# Reading a nanobody interface with a protein-tyrosine-phosphatase

The target is a protein-tyrosine-phosphatase from Burkholderiaceae: MMKRILVVCTGNVCRSPAAQALLARALPGCTVESAGIAAIGGMAIDPVMNDLLTARGFDWATHRARRTDDGICRWADLIFVMETMHRHVIERTYPTARGRVYRLAERYQTDVPDPYRRSRHVYEYAMRLIEHGVADWSARIATFEQNRPRRPGAGADMPDHLQ

The starting binder is a 125-residue nanobody: EVQLLESGGGEVQPGGSLRLSCAASGFTGEILGDSWYRQAPGKQREWVSTIMRDGNTAYAESVKGRFTISRDNAKNTLYLQMSSLRAEDTAVYYCAKHVLEWDSEIGGYILIDYWGQGTLVTVKP

Folding the sequences together gives this model.
């Protein structure tokens, strides 16, 4: 069952909160959380990223950064990351996550760049990649759920053909 | 051994100012950043401010414009300059240091938080 989704970036104040918001809207049947591999707990969302989310109809001012841990990684059925480096860190640190970690913009064969301390156009570019990655993965997840055998065993991982 | 010691707390009138200090010693890892948190009676600890290794700062909305975080690397001391204090700023203030440390079991660096013991700030009603 693909019900629990974790989205990971470095600090959990830019890319992963944005991806969380977009995935939650695209997949109302899923619970979507976000975290950062080097997050400082409790930090608010980046102001530039919050502006871009507000323009898209979201209110993310109450977001608080959280650090990845074994519990949240085990909780997730799917883990989306922004960069290949994020995947390597997650899989090394939390080996039980292996096989469940995918790059958000993988269809476009790219990382989602870190916009931190960069100009607004870099934030906008990162947001566009996030939007495209979310659209691609949400369609693939919806197709998987529609084609899933009725009442299968709980806890099945994403089949390889969805990669 | 890693130690963090806060000081500078006390009682102030509304609108007053205080400067908190956090002296650090014994660190062996690479420091990613330093933070202040606070905990009012009966409430969860909340993030107040962070200064990153590169000098970039961030503030909770409730303190923006009133509090200033700074760091003296030569003295290994973190500061929080608080002004225009309000009753709702009453809390125990904790400093934290976010340190990248090598973990041999994982075979990589992990981020570890070190915490001070806290210093009480009371803003009179």
């Amino acid at each position: 069952m693909m019900k629990r989704i974790l989205v990971v970036c470095t600090g959990n104040v830019c890319r992963s909160p944005a991806a969380q918001a977009l995935l939650a809207r695209a997949l109302p049947g899923c619970t979507v959380e976000s975290a950062g591999i080097a997050a400082i707990g409790g930090m608010a969302i980046d102001p530039v990223m919050n502006d871009l989310l507000t323009a898209r109809g979201f209110d993310w001012a109450t977001h608080r950064a959280r650090r990845t841990d074994d519990g949240i990684c085990r909780w997730a059925d799917l883990i989306f990351v922004m960069e290949t480096m994020h995947r390597h860190v997650i899989e090394r640190t939390y080996p039980t996550a292996r096989g469940r970690v995918y790059r958000l913009a993988e269809r476009y064969q790219t990382d989602v760049p870190d916009p931190y301390r960069r100009s607004r156009h870099v934030y906008e570019y990162a947001m566009r990649l996030i939007e495209h990655g979310v659209a691609d993965w949400s369609a693939r997840i919806a197709t998987f759920e529609q084609n899933r055998p009725r009442r299968p065993g709980a806890g099945a991982d994403m089949p390889d053909h969805l990669q | 051994e890693v130690q963090l010691l806060e000081s500078g707390g006390g009682e102030v009138q509304p609108g007053g100012s205080l400067r908190l200090s956090c002296a650090a010693s014994g660190f062996t890892g690479e420091i990613l950043g330093d933070s202040w948190y606070r905990q009012a009676p009966g409430k969860q600890r909340e993030w107040v401010s962070t200064i990153m290794r590169d000098g970039n700062t961030a503030y909770a909305e409730s303190v923006k414009g009133r509090f200033t975080i700074s760091r003296d690397n030569a003295k290994n001391t973190l500061y929080l300059q608080m002004s225009s204090l309000r009753a709702e700023d009453t809390a125990v203030y904790y400093c934290a240091k976010h340190v990248l440390e090598w973990d041999s079991e994982i075979g990589g660096y992990i981020l570890i938080d070190y915490w001070g013991q806290g210093t009480l700030v009371t803003v009179k009603p």

The site consists mostly of target loops: the stretch from A38 to A44, with hydrophobic I40 and M43, along with R67, Y116 and R117. The binder's CDR3 also reaches target R92 and T93 on a helix. Numbering runs sequentially along each chain and follows no antibody scheme.

All structures, and all verdicts on whether binding rises, falls or holds, are computed rather than measured. Each round mutates the current lead, and mutations carry forward only if they improve on it.

## Round 1

Binder S35, in CDR1, grazes target I40. Does S35→L improve recognition of the target?

No, predicted recognition worsens sharply. The variant cannot be placed reliably on the target, perhaps because leucine needs more room than this position offers.

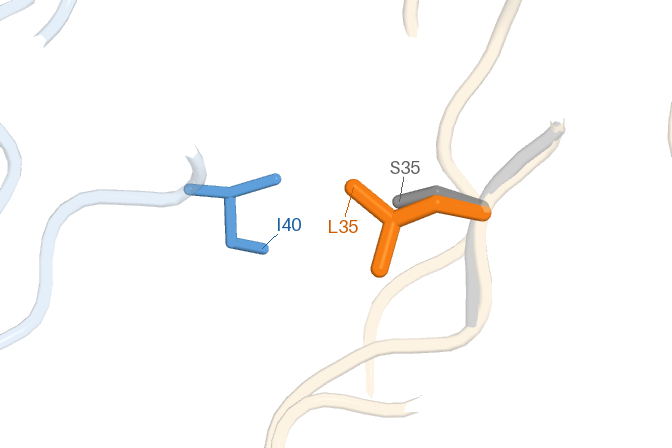
S35→L overlaid on the earlier pose near target I40, with the old side chain gray, the new one orange and the target blue. These views use one predicted model apiece and draw its polar contacts as dashes; the text follows the consensus of the predictions, so the two can differ.

## Round 2

In the binder's CDR2, N56 hydrogen-bonds to target Y116 and R117 and rests against the latter, while A58 brushes target M43. How should a variant with N56→Y and A58→Y rank against the current lead?

Above it in predicted binding, so both mutations carry forward. Y56 gives up the hydrogen bonds but stays against target R117, while Y58 contacts target M43 and Y116 and hydrogen-bonds to Y116. Added aromatic surface probably helps, though this round cannot apportion the credit.

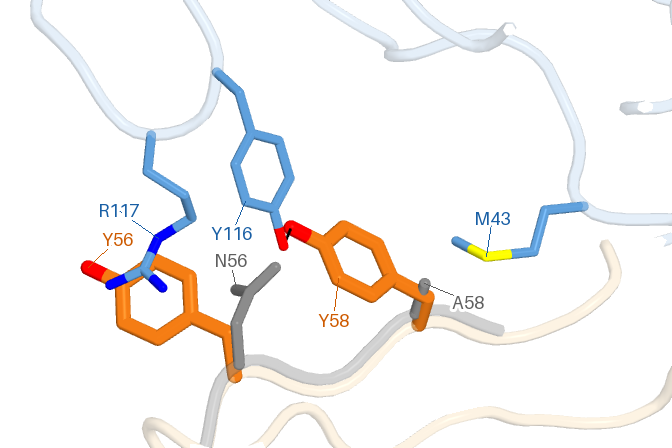
N56→Y and A58→Y with target M43, Y116 and R117.

## Round 3

Binder H98, in CDR3, lies against target I40. How does H98→Q change binding?

It severely erodes predicted binding, and no dependable complex emerges. Glutamine is also polar, but it may lack the shape supplied by histidine's compact ring.

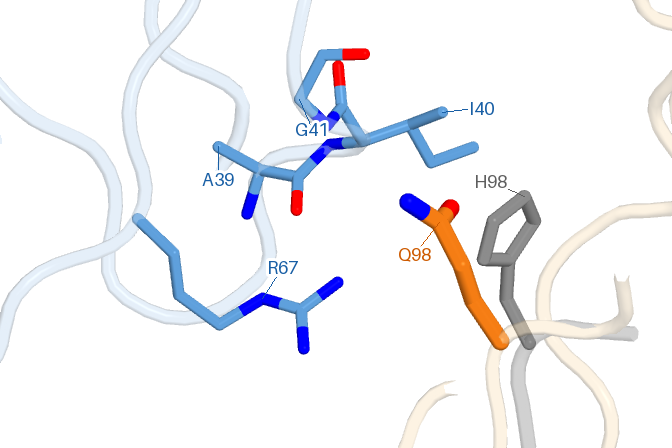
H98→Q overlaid on the earlier pose, with target A39, I40, G41 and R67.

## Round 4

Binder I106, in CDR3, sits against target R92 and T93, and its backbone hydrogen-bonds to R92. Does binding drop with I106→D?

Yes, predicted binding drops steeply, leaving the binder's placement uncertain. Although aspartate could in principle pair with arginine, isoleucine's branched hydrocarbon apparently suits this spot better.

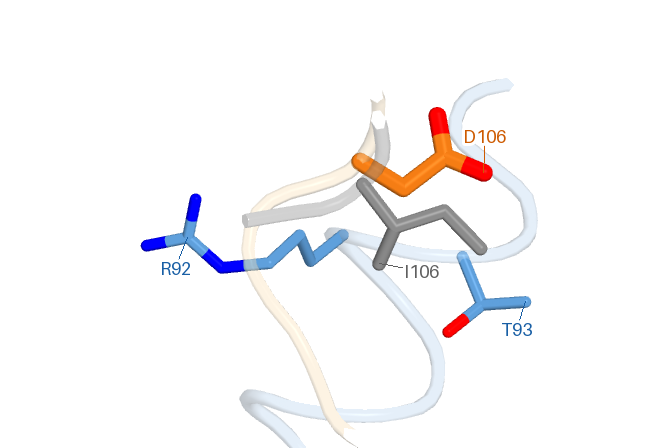
I106→D overlaid on the earlier pose, with target R92 and T93.

## Round 5

Binder Y56 leans on target R117, and binder H98 on target I40. Do Y56→D and H98→V make a better or a worse binder?

A far worse one, by prediction. No reliable structure is available to explain why. Both positions lose a ring, and either loss could be responsible.

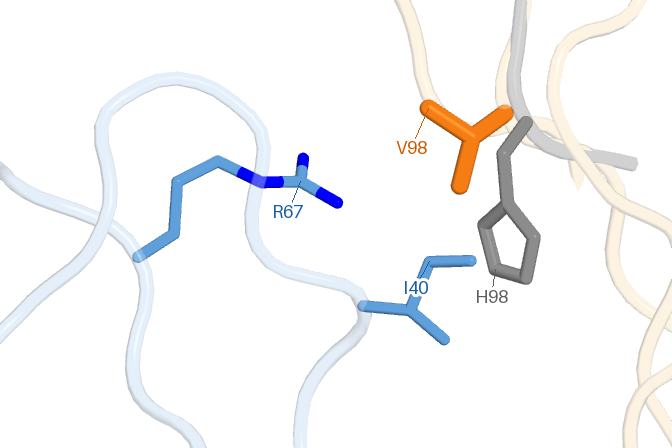
H98→V overlaid on the earlier pose, with target I40 and R67.

## Round 6

Binder L32, in CDR1, contacts target I40. If we make L32→Y, do we lose affinity?

No, we gain predicted affinity, and Y32 joins the current lead. It still meets target I40, and it also touches target A38 and hydrogen-bonds to its backbone. The longer, hydroxyl-tipped side chain probably covers this loop more fully.

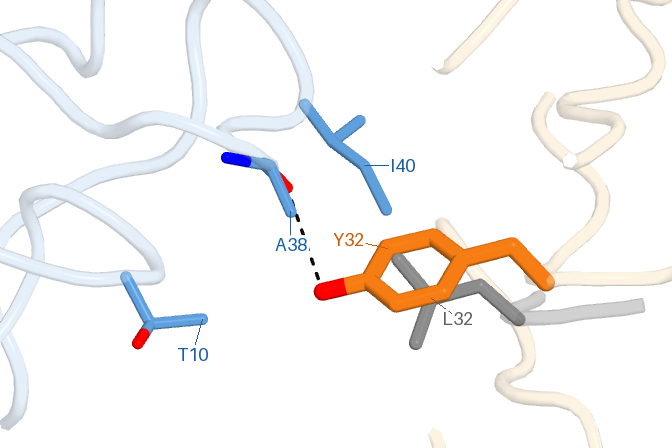
L32→Y with target T10, A38 and I40.

## Round 7

Binder H98 rests on target I40. Does H98→Y confer improved recognition?

No, modelled recognition worsens. Tyrosine keeps the contact with target I40, and binder T50 settles against target M43, so the contacts do not explain the loss. Histidine's particular size and polarity may matter.

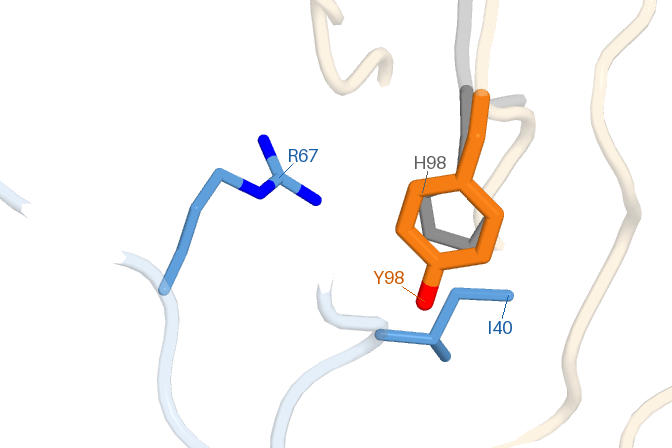
H98→Y with target I40 and R67.

## Round 8

Binder M52, in CDR2, also touches target I40. Where does M52→F rank against the current lead?

About level in predicted binding, so M52 stays. Phenylalanine reaches target M43 as well as I40, and seems to be a comparable hydrophobic substitute despite the added contact.

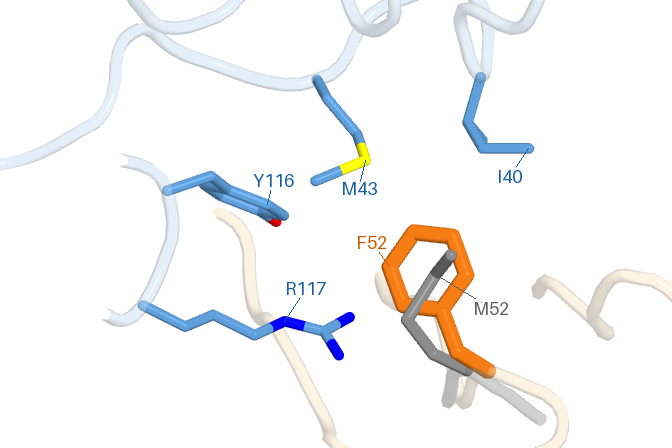
M52→F with target I40, M43, Y116 and R117.

## Round 9

In the current lead, the backbone of CDR3 residue G107 hydrogen-bonds to target R92. What does G107→W do to binding?

It leaves predicted binding much as it is, and G107 remains. Tryptophan only skims target R92 and the hydrogen bond disappears, suggesting that this bond is dispensable and that the ring finds little to grip.

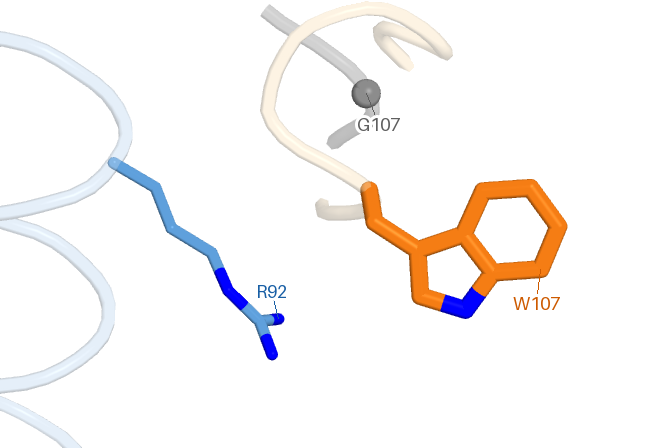
G107→W with target R92.

## Round 10

Binder T50, in CDR2, lightly touches target I40 and M43. Binder L111, in CDR3, lies against target A38 and R67, with a backbone hydrogen bond to R67. Does binding drop with T50→V and L111→Q?

Yes, computed binding drops. V50 packs against target M43, while Q111 keeps leucine's contacts and adds target I37, so lost contacts are not the explanation. Burying a polar amide may be costly, but neither mutation is tested alone.

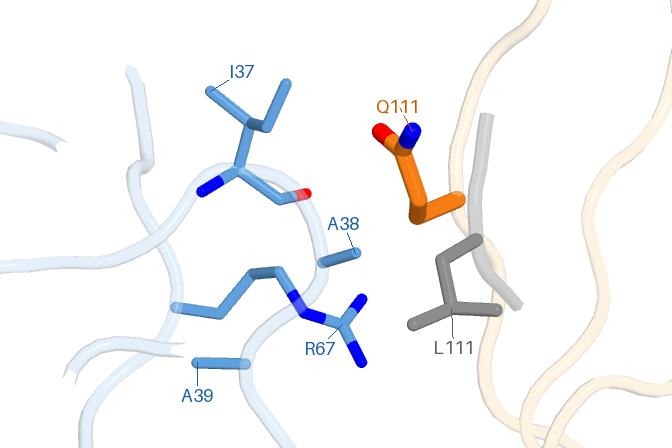
L111→Q with target I37, A38, A39 and R67.

## Round 11

Binder Y56 contacts target R117, and binder D113, in CDR3, forms a salt bridge with target R67. Is the binder better or worse with Y56→F and D113→N?

It is predicted to be much worse. F56 still meets target R117, but N113 scarcely reaches target R67. Binder Y58 also loses its hydrogen bond to target Y116, and binder I106 its packing against target R92. Removing the salt bridge is the likelier cause, though the pairing leaves doubt.

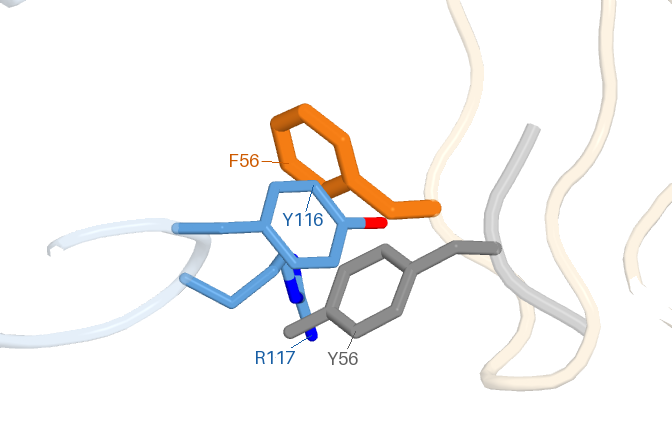
Y56→F with target Y116 and R117.

## Round 12

Binder Y58 covers target M43 and Y116 and hydrogen-bonds to the latter. If we make Y58→A, do we lose affinity?

No, predicted affinity is roughly kept, though without a gain the current lead retains Y58. Alanine just brushes target M43, but binder T50 now packs against that residue, and binder Y56 against target Y116. These neighbours may compensate for the missing ring.

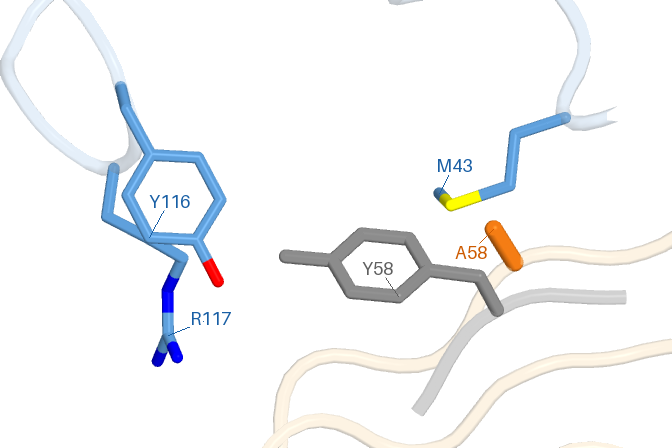
Y58→A with target M43, Y116 and R117.

## Round 13

Binder E105 and G108, both in CDR3, make no consistent contact with the target. Do E105→R and G108→Y improve recognition?

Yes, predicted recognition improves, and both enter the current lead. Y108 nestles against target helix residues M85, H88, V89 and R92 and hydrogen-bonds to H88, while R105 finds no lasting partner. Binder Y32 lets go of target A38, and binder I106 of target T93. The new helix contacts plausibly outweigh these losses, although R105 could contribute through its charge.

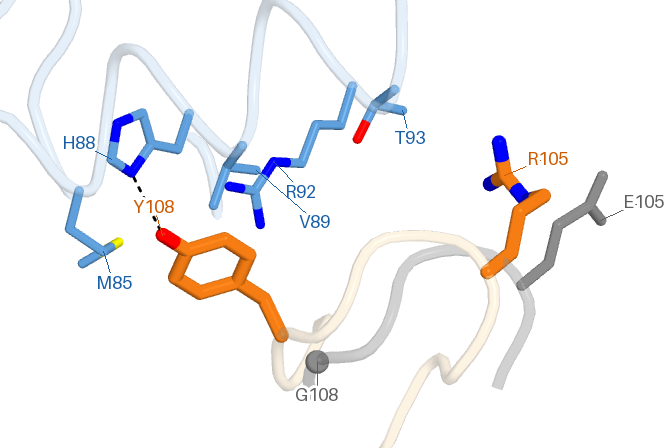
G108→Y and E105→R, with the old binder overlaid on the new pose beside target M85, H88, V89, R92 and T93.

## Round 14

Binder Y56 rests on target R117, while binder L111 touches target A38 and R67 and hydrogen-bonds to R67 through its backbone. How should Y56→F with L111→I rank against the current lead?

About level in modelled binding, so neither is adopted. Both replacements preserve these contacts, and binder Y32 again touches target A38. The hydroxyl of Y56 appears dispensable, which points further toward D113→N as the problem in round 11.

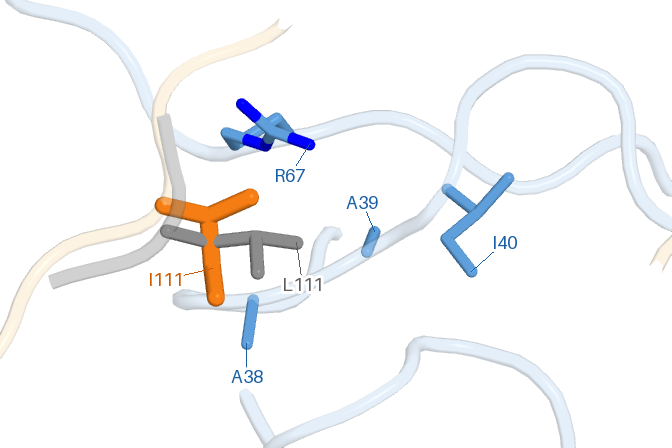
L111→I with target A38, A39, I40 and R67.

## Round 15

Binder H98 contacts target I40, and binder I106 holds target R92 through packing and a backbone hydrogen bond. How do H98→T and I106→N change binding?

They greatly erode predicted binding. The binder shifts, T98 hardly reaches target I40, and N106 has no stable contact. Binder M52 and Y108 come away from target I40 and M85 respectively, and binder L111 loses its hydrogen bond to target R67. One or both original residues probably help seat the whole interface.

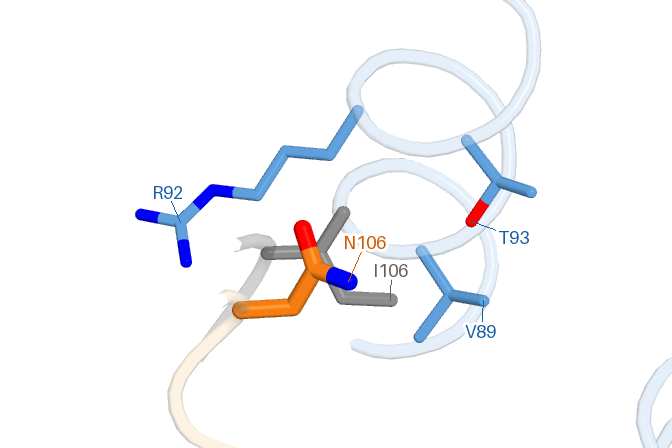
I106→N with target V89, R92 and T93.

## Round 16

Binder M52 lies against target I40, and binder I106 against target R92, which also bonds to its backbone. Does binding drop with M52→L and I106→Y?

Yes, predicted binding drops a long way. L52 trades target I40 for Y116, and Y106 only grazes target R92. Binder Y108 gains a hydrogen bond to target T93 but leaves M85. Both replacements offer nonpolar surface, so a mismatch in shape at either position seems likely.

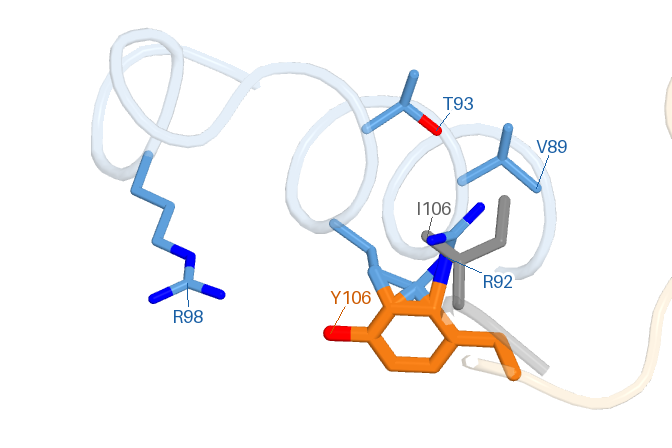
I106→Y with target V89, R92, T93 and R98.

## Round 17

Binder S35 skims target I40, and binder D113 pairs with the charge of target R67. Do S35→L and D113→Q yield a better or a worse binder?

A much worse one is predicted, with no trustworthy bound arrangement. S35→L is already very damaging alone in round 1, so the cost of neutralizing position 113 cannot be separated out.

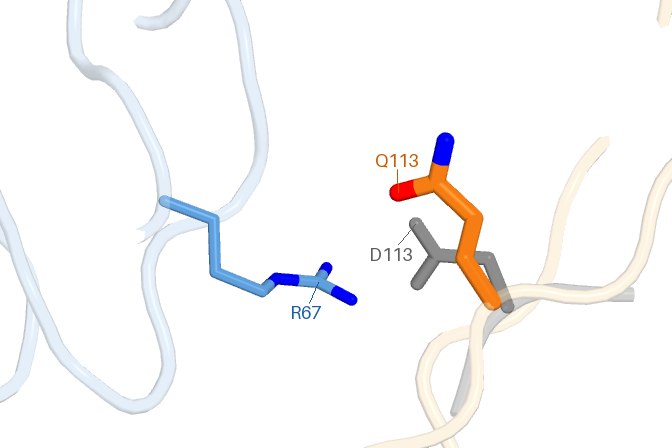
D113→Q overlaid on the earlier pose, with target R67.

## Round 18

Binder M52 touches target I40, while binder I106 meets target R92 with both side chain and backbone. If we make M52→V and I106→P, do we lose affinity?

Yes, predicted affinity falls heavily. V52 makes no persistent contact, and P106 keeps the backbone hydrogen bond to target R92 but loses the packing. Shorter reach at either position may be to blame.

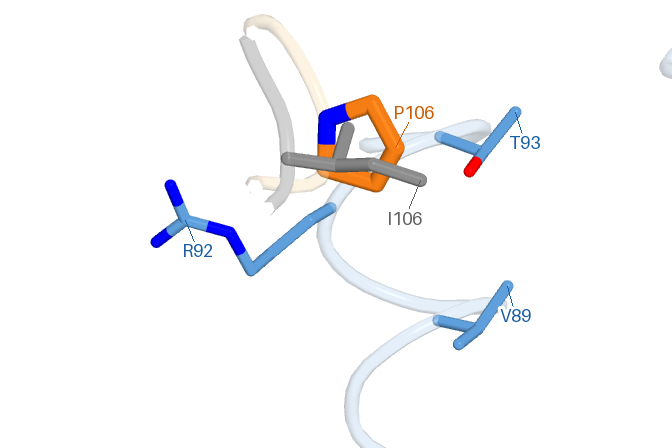
I106→P with target V89, R92 and T93.

## The resulting design

The best design overall is the lead from round 13: EVQLLESGGGEVQPGGSLRLSCAASGFTGEIYGDSWYRQAPGKQREWVSTIMRDGYTYYAESVKGRFTISRDNAKNTLYLQMSSLRAEDTAVYYCAKHVLEWDSRIGYYILIDYWGQGTLVTVKP

It carries L32→Y, N56→Y, A58→Y, E105→R and G108→Y. Its interface is modelled with confidence, and its predicted binding is far better than that of the start.

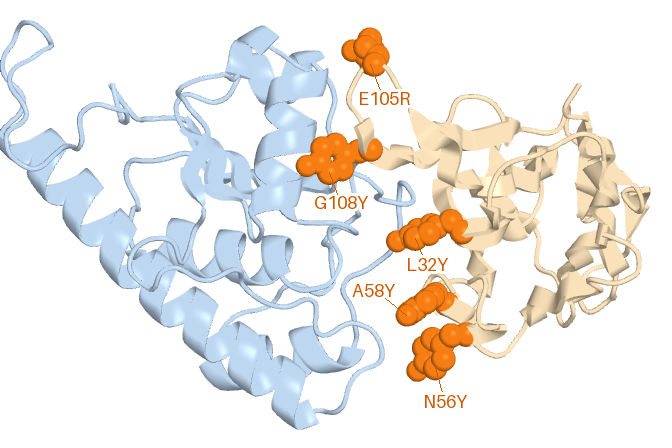
The whole final complex, with the target pale blue, the binder pale orange and side chains that differ from the start as orange spheres.

## What this target wants from a binder

The predictions favor surrounding target I40 with binder Y32, H98 and either methionine or phenylalanine at 52. Alongside them, binder Y37, W47 and T50 cover target G41 to M43.

They also favor giving target R67 and R117 both a negative charge and a surface to lie against. Target R67 takes binder D113 plus leucine or isoleucine at 111, and target R117 takes binder D54, which is never varied, plus an aromatic ring at 56. Binder Y58 appears optional. At the target helix, the preferred combination is binder I106 against R92, with binder Y108 spanning M85, H88, V89 and R92.

The predictions argue against leucine at binder position 35 and against replacing H98 or I106. On the weaker evidence of paired mutations, they also discourage neutralizing D113, shortening M52 to leucine or valine, and combining V50 with Q111.